# Fitting a nanobody to a bacterial MoaD/ThiS family protein

Let us begin with the surface that the nanobody covered. Our target was a bacterial MoaD/ThiS family protein, and the site ran across its strands, taking in adjoining loops and the edge of a helix. It offered a mixture of hydrophobic side chains, arginines and glutamates.

The target sequence: MQVCIPPPLRSYTGGRARVEVVGSTLGAVLDALDARYPGLRFRIVDEQDRIRPHIRFIVREEFAPTLAYPLETGDEVQIICALSGGSSDLNFNHQGTKTPRRQGRFVPWASP

The starting nanobody: EVQLVESGGGLVQAGGSLRLSCVASGITDGLKIMAWYRQPPGNERDWVATIVKKGTEYADSVKGRFTVSRDNAKNTLYLQMNSLEPEDTATYYCWDDDREIWGQGTLVTVSS

Backbone model:
Amino acid sequence: MQVCIPPPLRSYTGGRARVEVVGSTLGAVLDALDARYPGLRFRIVDEQDRIRPHIRFIVREEFAPTLAYPLETGDEVQIICALSGGSSDLNFNHQGTKTPRRQGRFVPWASP
Amino acid sequence: EVQLVESGGGLVQAGGSLRLSCVASGITDGLKIMAWYRQPPGNERDWVATIVKKGTEYADSVKGRFTVSRDNAKNTLYLQMNSLEPEDTATYYCWDDDREIWGQGTLVTVSS
Repeated sequence: MQVCIPPPLRSYTGGRARVEVVGSTLGAVLDALDARYPGLRFRIVDEQDRIRPHIRFIVREEFAPTLAYPLETGDEVQIICALSGGSSDLNFNHQGTKTPRRQGRFVPWASP
Repeated sequence: EVQLVESGGGLVQAGGSLRLSCVASGITDGLKIMAWYRQPPGNERDWVATIVKKGTEYADSVKGRFTVSRDNAKNTLYLQMNSLEPEDTATYYCWDDDREIWGQGTLVTVSS
């Protein structure tokens, strides 16, 4: 199945926006992602396997609230990285964008 | 090409309400994953809400006060903001996640 990687996490995937992995649940997909891209899972879940507050998953046009969420053949997993107050992870690469205010490296979701 | 245009911003007293609109032009296959972000003066852009076909999610700071909705016939995304606080002062941006495009923003100023 295909996983859409949000811009703030693409430094872990070498800039890839879409990655093909296999897994029967969201949790299995995250394990497969981390096996290929070490460290990616920790950005998404904490040490107690809780999904971090700024992370959401979309599967089949709905939010998937838990790592046990089942996946089917042909599913696409979209990972949303939504920064809210309390997050300190602000050094994202936003190459090529000048929207909204600055040239270059700002990620699309973080600045005008 | 697809463009997003926000409107409805302005000056409002604390405790008041505003309704923002985001009109998507050039869409032929409808809206899918849409979001609102906001950038307070001198700060980073913060996530506000995301809407998908079968659900919505909100940042904790706006839950219960803000409501995102959409009108698919008009390709328009809405943000109803109630019980506004001075901390809600920001430029509000519409985000199309599938196409990774921003609107130009609409300024909301909440005075005490």

Residues are numbered sequentially along each chain, without an antibody numbering scheme. Every structure and outcome here was computed, and real binding may differ.

At the start, the binder's CDR2 lay against target I58 and the E61–F63 loop. Binder E57 and E100 formed salt bridges with target R56 and R10, respectively. Each round altered the best design so far, which we will call the baseline.

## Round 1: K54F

We start in CDR2 with K54F, which left predicted binding about the same. Like the lysine, the phenylalanine lay against target E61 and E62 and made a backbone hydrogen bond to E61. The pose shifted, with binder R45 gaining a backbone bond to target G85 while some framework contacts with the target's tail disappeared. The starting design remained the baseline.

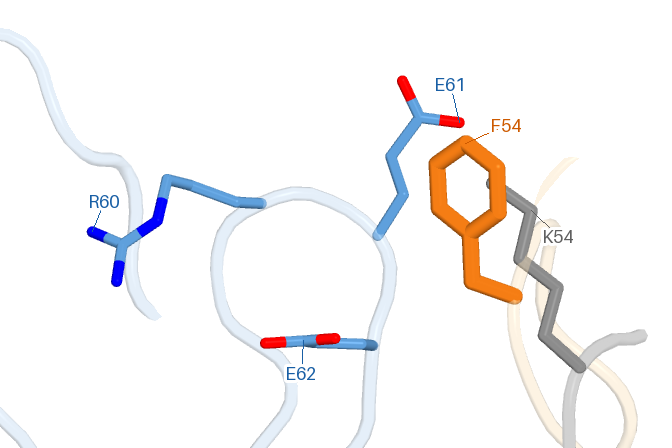
K54F beside target R60, E61 and E62, with the old side chain in gray, the new one in orange and target residues in blue. Throughout, dashed lines are the polar contacts of just the one model drawn; the text goes by what most predictions agree on, which may be fewer bonds.

## Round 2: T50W, E57D and D97E

With T50W and E57D in CDR2 and D97E in CDR3, the modelled interface improved greatly. Binder T50 had touched only target F63, whereas the tryptophan also reached I80 and A82 in a shifted pose. The shorter D57 kept the salt bridge to target R56, and the longer E97 settled against target I80, which aspartate had only grazed.

A broad ring covering hydrophobic surface is an appealing explanation, but we cannot divide the credit. All three changes entered the baseline.

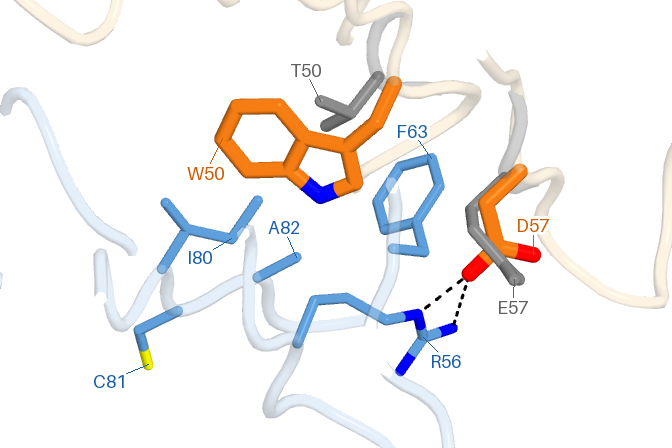
T50W and E57D with target R56, F63, I80, C81 and A82.

## Round 3: W50F, G55T and T56S

The CDR2 combination W50F, G55T and T56S gave a much poorer predicted binder. The smaller ring at 50 retained target I80 and A82 but lost F63. Binder T55 now touched F63, while S56 stayed peripheral. As the pose moved, binder K54 lost its backbone bond to target E61. Either the smaller ring or the loss of a flexible glycine could have contributed, and we kept the baseline.

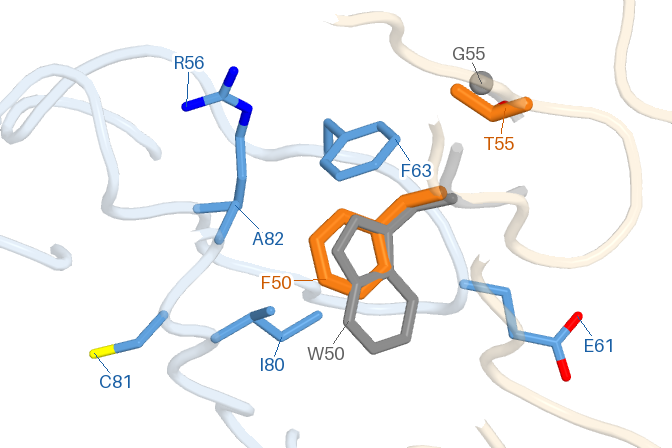
W50F and G55T with target R56, E61, F63, I80, C81 and A82.

## Round 4: I33Y

Turning to CDR1, I33Y was strongly disfavored by the calculation. Tyrosine met the same target residues as isoleucine, I58 and Q78, but the binder moved, separating its W50 from target F63 and its E97 from target I80. The ring was probably too bulky for this spot, and isoleucine stayed.

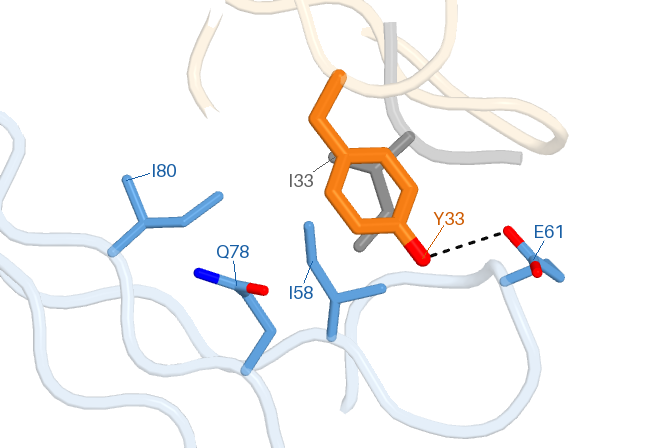
I33Y among target I58, E61, Q78 and I80.

## Round 5: K54F

K54F returned, now alongside the round 2 changes, and predicted binding was stronger. Its own contacts with target E61 and E62 again matched those of lysine. Elsewhere, binder E44 reached target G85, and binder K53 lost its salt bridge to E61. These contacts do not readily explain the gain, but notice how the same change fared differently in a different background. F54 joined the baseline.

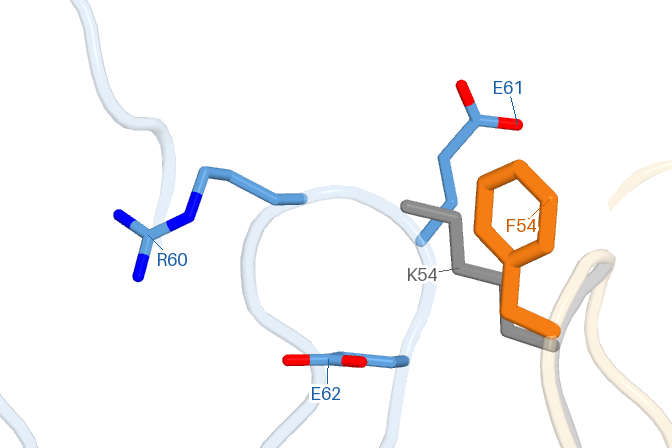
K54F next to target R60, E61 and E62.

## Round 6: T56P

With T56P in CDR2, the modelled interface deteriorated sharply. Neither side chain did more than brush target F63. Yet the pose shifted, framework Y37 lost its packing and hydrogen bond with target L83, and binder W50 left F63. Proline restricts the backbone and may have disturbed the loop. The change was dropped.

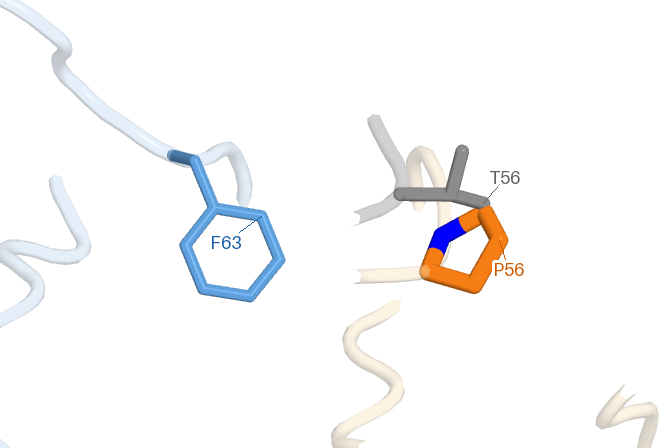
T56P near target F63.

## Round 7: F54A

Trimming the ring with F54A weakened predicted binding. Alanine preserved the backbone bond to target E61 and the contact with E62, but no longer packed against E61. Binder K53 regained its salt bridge, while W50 lost target F63. The ring's cover over the glutamate may have been useful, and F54 remained.

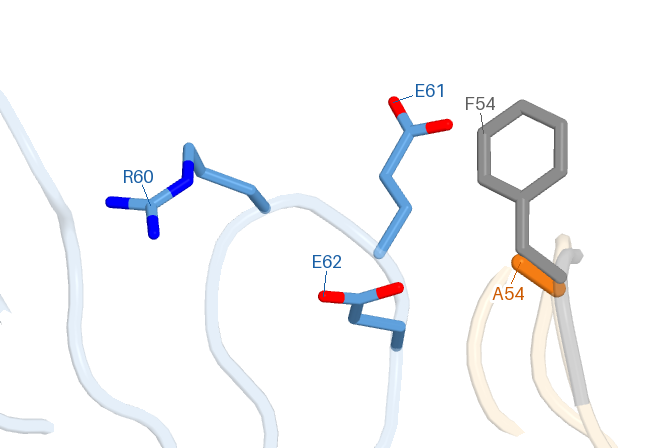
F54A beside target R60, E61 and E62.

## Round 8: D57Q, E97L and E100L

Next came D57Q in CDR2 with E97L and E100L in CDR3, a set that the calculation heavily disfavored. No reliable pose emerged, so we have no new contacts to read. In the baseline, binder D57 and E100 had paired with target R56 and R10, and E97 had rested on target I80. Removing those charges plausibly cost the salt bridges, though no single change can be blamed. None was kept.

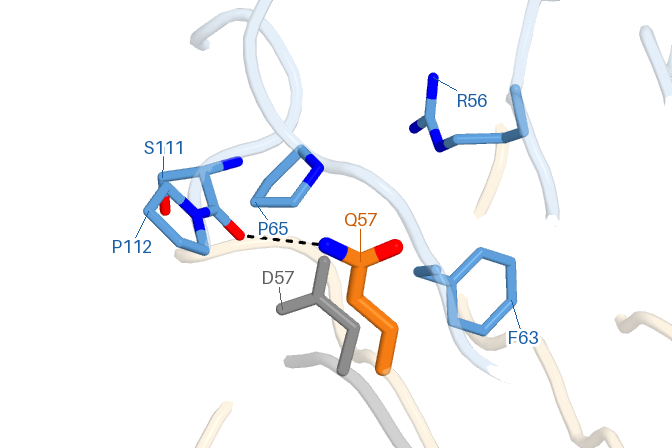
D57Q with target R56, F63, P65, S111 and P112.

## Round 9: T56I

T56I made the design a far poorer predicted binder. Isoleucine, like threonine, scarcely met target F63, but binder Y37 lost its hydrogen bond to the backbone of target L83. The local contacts leave the size of this effect unexplained. Since both proline and isoleucine fared badly, threonine may have helped shape the loop, and it stayed.

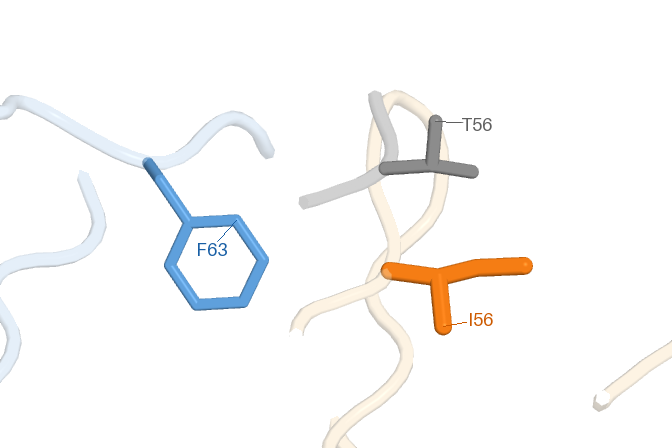
T56I near target F63.

## Round 10: I33V

Back in CDR1, I33V improved the modelled interface. Valine, one carbon smaller, kept target I58 and let go of Q78. Meanwhile binder W50 gained contacts with target R56 and C81, and binder W95 reached target L83. A smaller hydrophobic side chain perhaps let its neighbors seat more closely. This became the baseline.

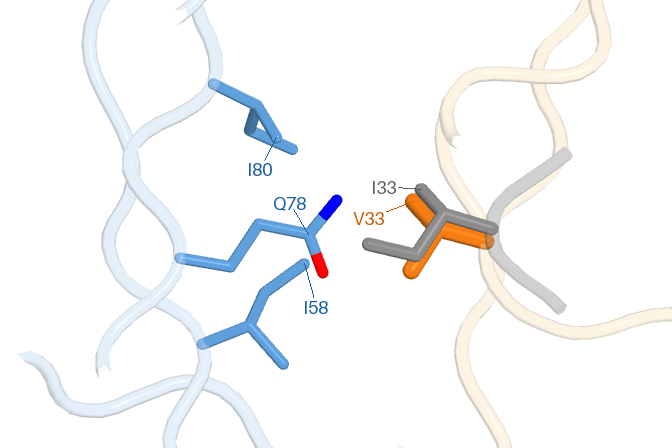
I33V with target I58, Q78 and I80.

## Round 11: E97F

Predicted binding became much weaker with E97F in CDR3. You might expect a ring to suit target I80, and it did pack there, as glutamate had. But the pose shifted, and binder Y37 and W95 both came away from target L83, with W95 meeting the target's tail instead. The ring apparently could not fit without displacing the binder, so E97 was retained.

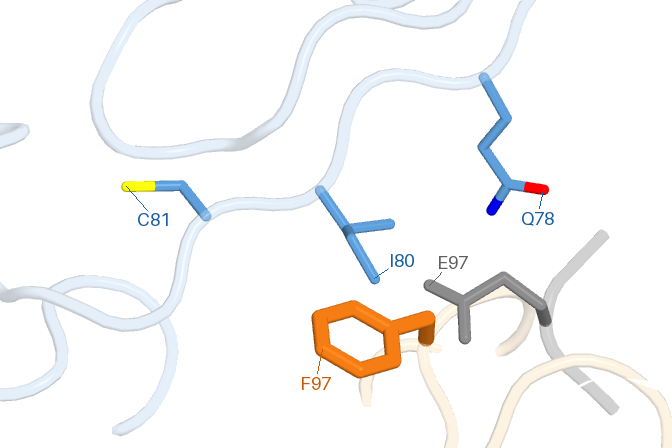
E97F beside target Q78, I80 and C81.

## Round 12: V52P

V52P in CDR2 made no appreciable difference to predicted binding. Proline kept valine's contacts with target I58 and F63, suggesting that another compact nonpolar residue could serve here. Both it and binder F54 lost touch with target E62, while binder K53 recovered its salt bridge to E61. The baseline stood.

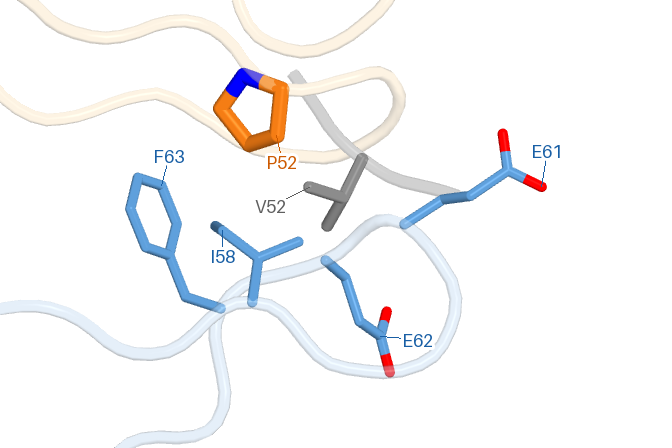
V52P among target I58, E61, E62 and F63.

## Round 13: V33A, F54N and D57E

Combining V33A in CDR1 with F54N and D57E in CDR2 left the modelled interface about as good as before. Alanine only skimmed target I58 and Q78, and asparagine kept just the backbone bond to target E61. Binder E57 preserved the salt bridge to target R56 and added packing against it, while binder K53 paired with E61 again. Gains may have offset losses, but we cannot separate them. The baseline was unchanged.

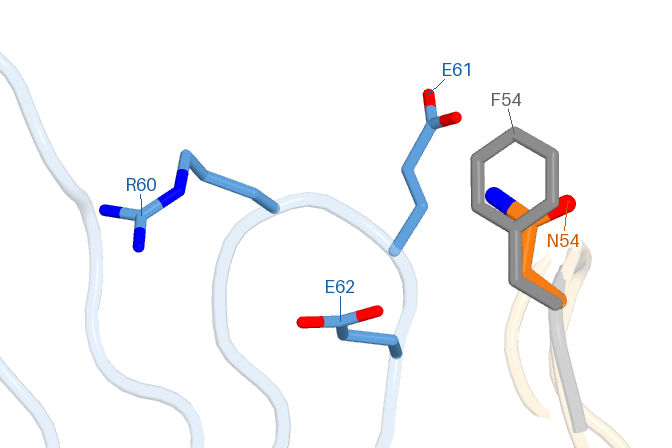
F54N beside target R60, E61 and E62, with the old binder laid onto the new pose.

## Round 14: V33T

V33T, in CDR1, yielded a poorer predicted binder. Threonine still touched target I58, and it added packing and a hydrogen bond with Q78. However, the pose moved, binder Y37 lost target L83, and binder W50 lost target R56. Threonine is close to valine in size, so its polarity was the likelier problem. Valine stayed.

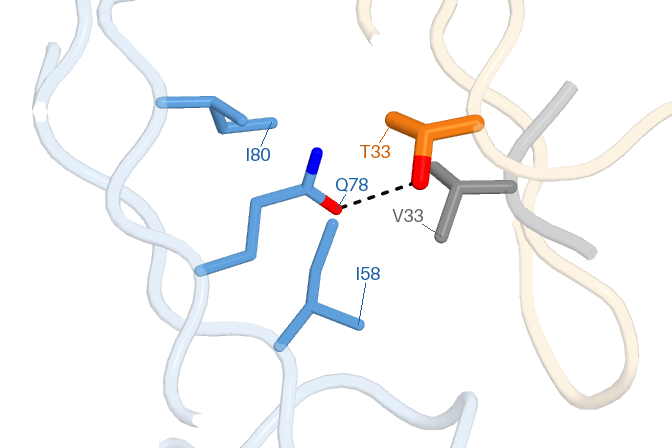
V33T with target I58, Q78 and I80.

## Round 15: V52A, G55D and D57N

The calculation strongly disfavored V52A, G55D and D57N together in CDR2, and the binder could not be placed with confidence. The changes shrank a side chain that had met target I58, E62 and F63, replaced a glycine near F63, and neutralized the partner of target R56. Any of these could have mattered, and all were discarded.

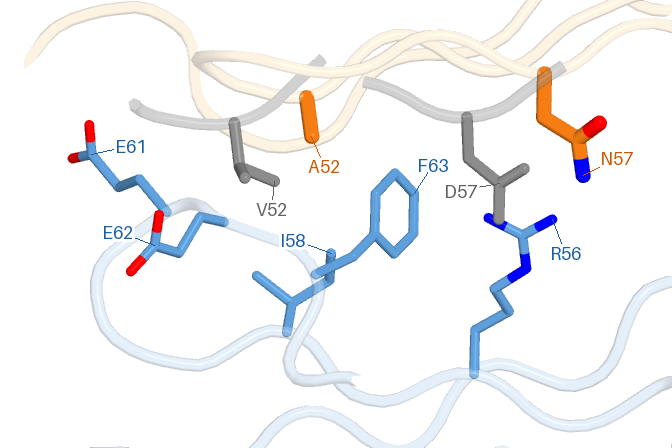
V52A and D57N with target R56, I58, E61, E62 and F63.

## Round 16: D57S

With D57S alone, predicted binding was far weaker. Serine still touched target F63, but offered R56 a hydrogen bond in place of the salt bridge, and binder W95 lost target L83. This suggests that the negative charge itself mattered, consistent with rounds 8 and 15. D57 remained.

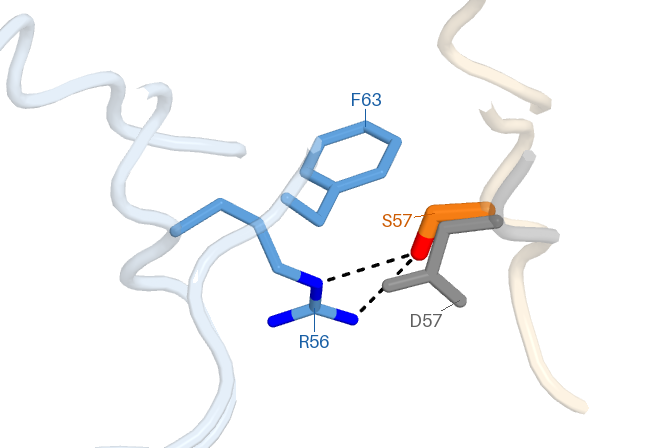
D57S beside target R56 and F63.

## The resulting design and what the target wanted

The best design came from round 10 and carried I33V, T50W, K54F, E57D and D97E. It was a far better predicted binder than the start, with a confidently modelled interface.

Its sequence: EVQLVESGGGLVQAGGSLRLSCVASGITDGLKVMAWYRQPPGNERDWVAWIVKFGTDYADSVKGRFTVSRDNAKNTLYLQMNSLEPEDTATYYCWDEDREIWGQGTLVTVSS

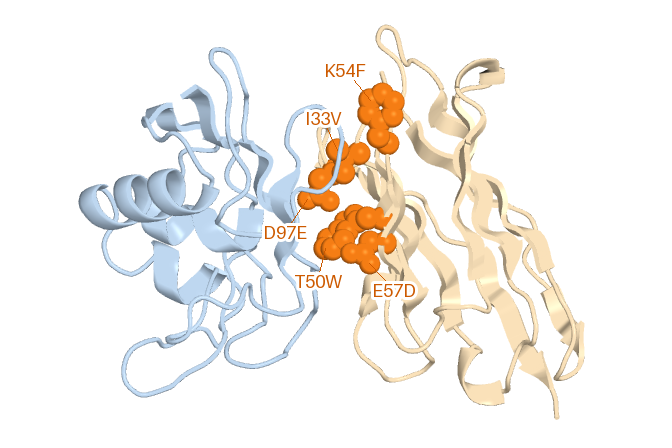
The whole final complex, with the target in pale blue, the binder in pale orange and the side chains that differ from the start as orange spheres.

So what should we take away? The predictions favored an acid at binder position 57 facing target R56, a small hydrophobic residue at 33 against target I58, and a compact nonpolar one at 52 against target I58 and F63. Binder W50 spread over target R56 and I80–A82, with binder E97 also on I80, although their benefit was never isolated. At 54, phenylalanine was preferred against target E61 and E62 once the round 2 changes were present.

Around that core, binder E100 paired with target R10, binder D98 hydrogen-bonded to target Q78, and binder Y37, W95 and W102 gathered on target L83. Several disfavored designs lost contacts with that leucine.

The calculations argued against neutralizing binder position 57, placing tyrosine or threonine at 33, putting phenylalanine at 97, and replacing T56 with proline or isoleucine. Above all, they favored side chains that fitted their own spot while leaving the rest of the interface seated.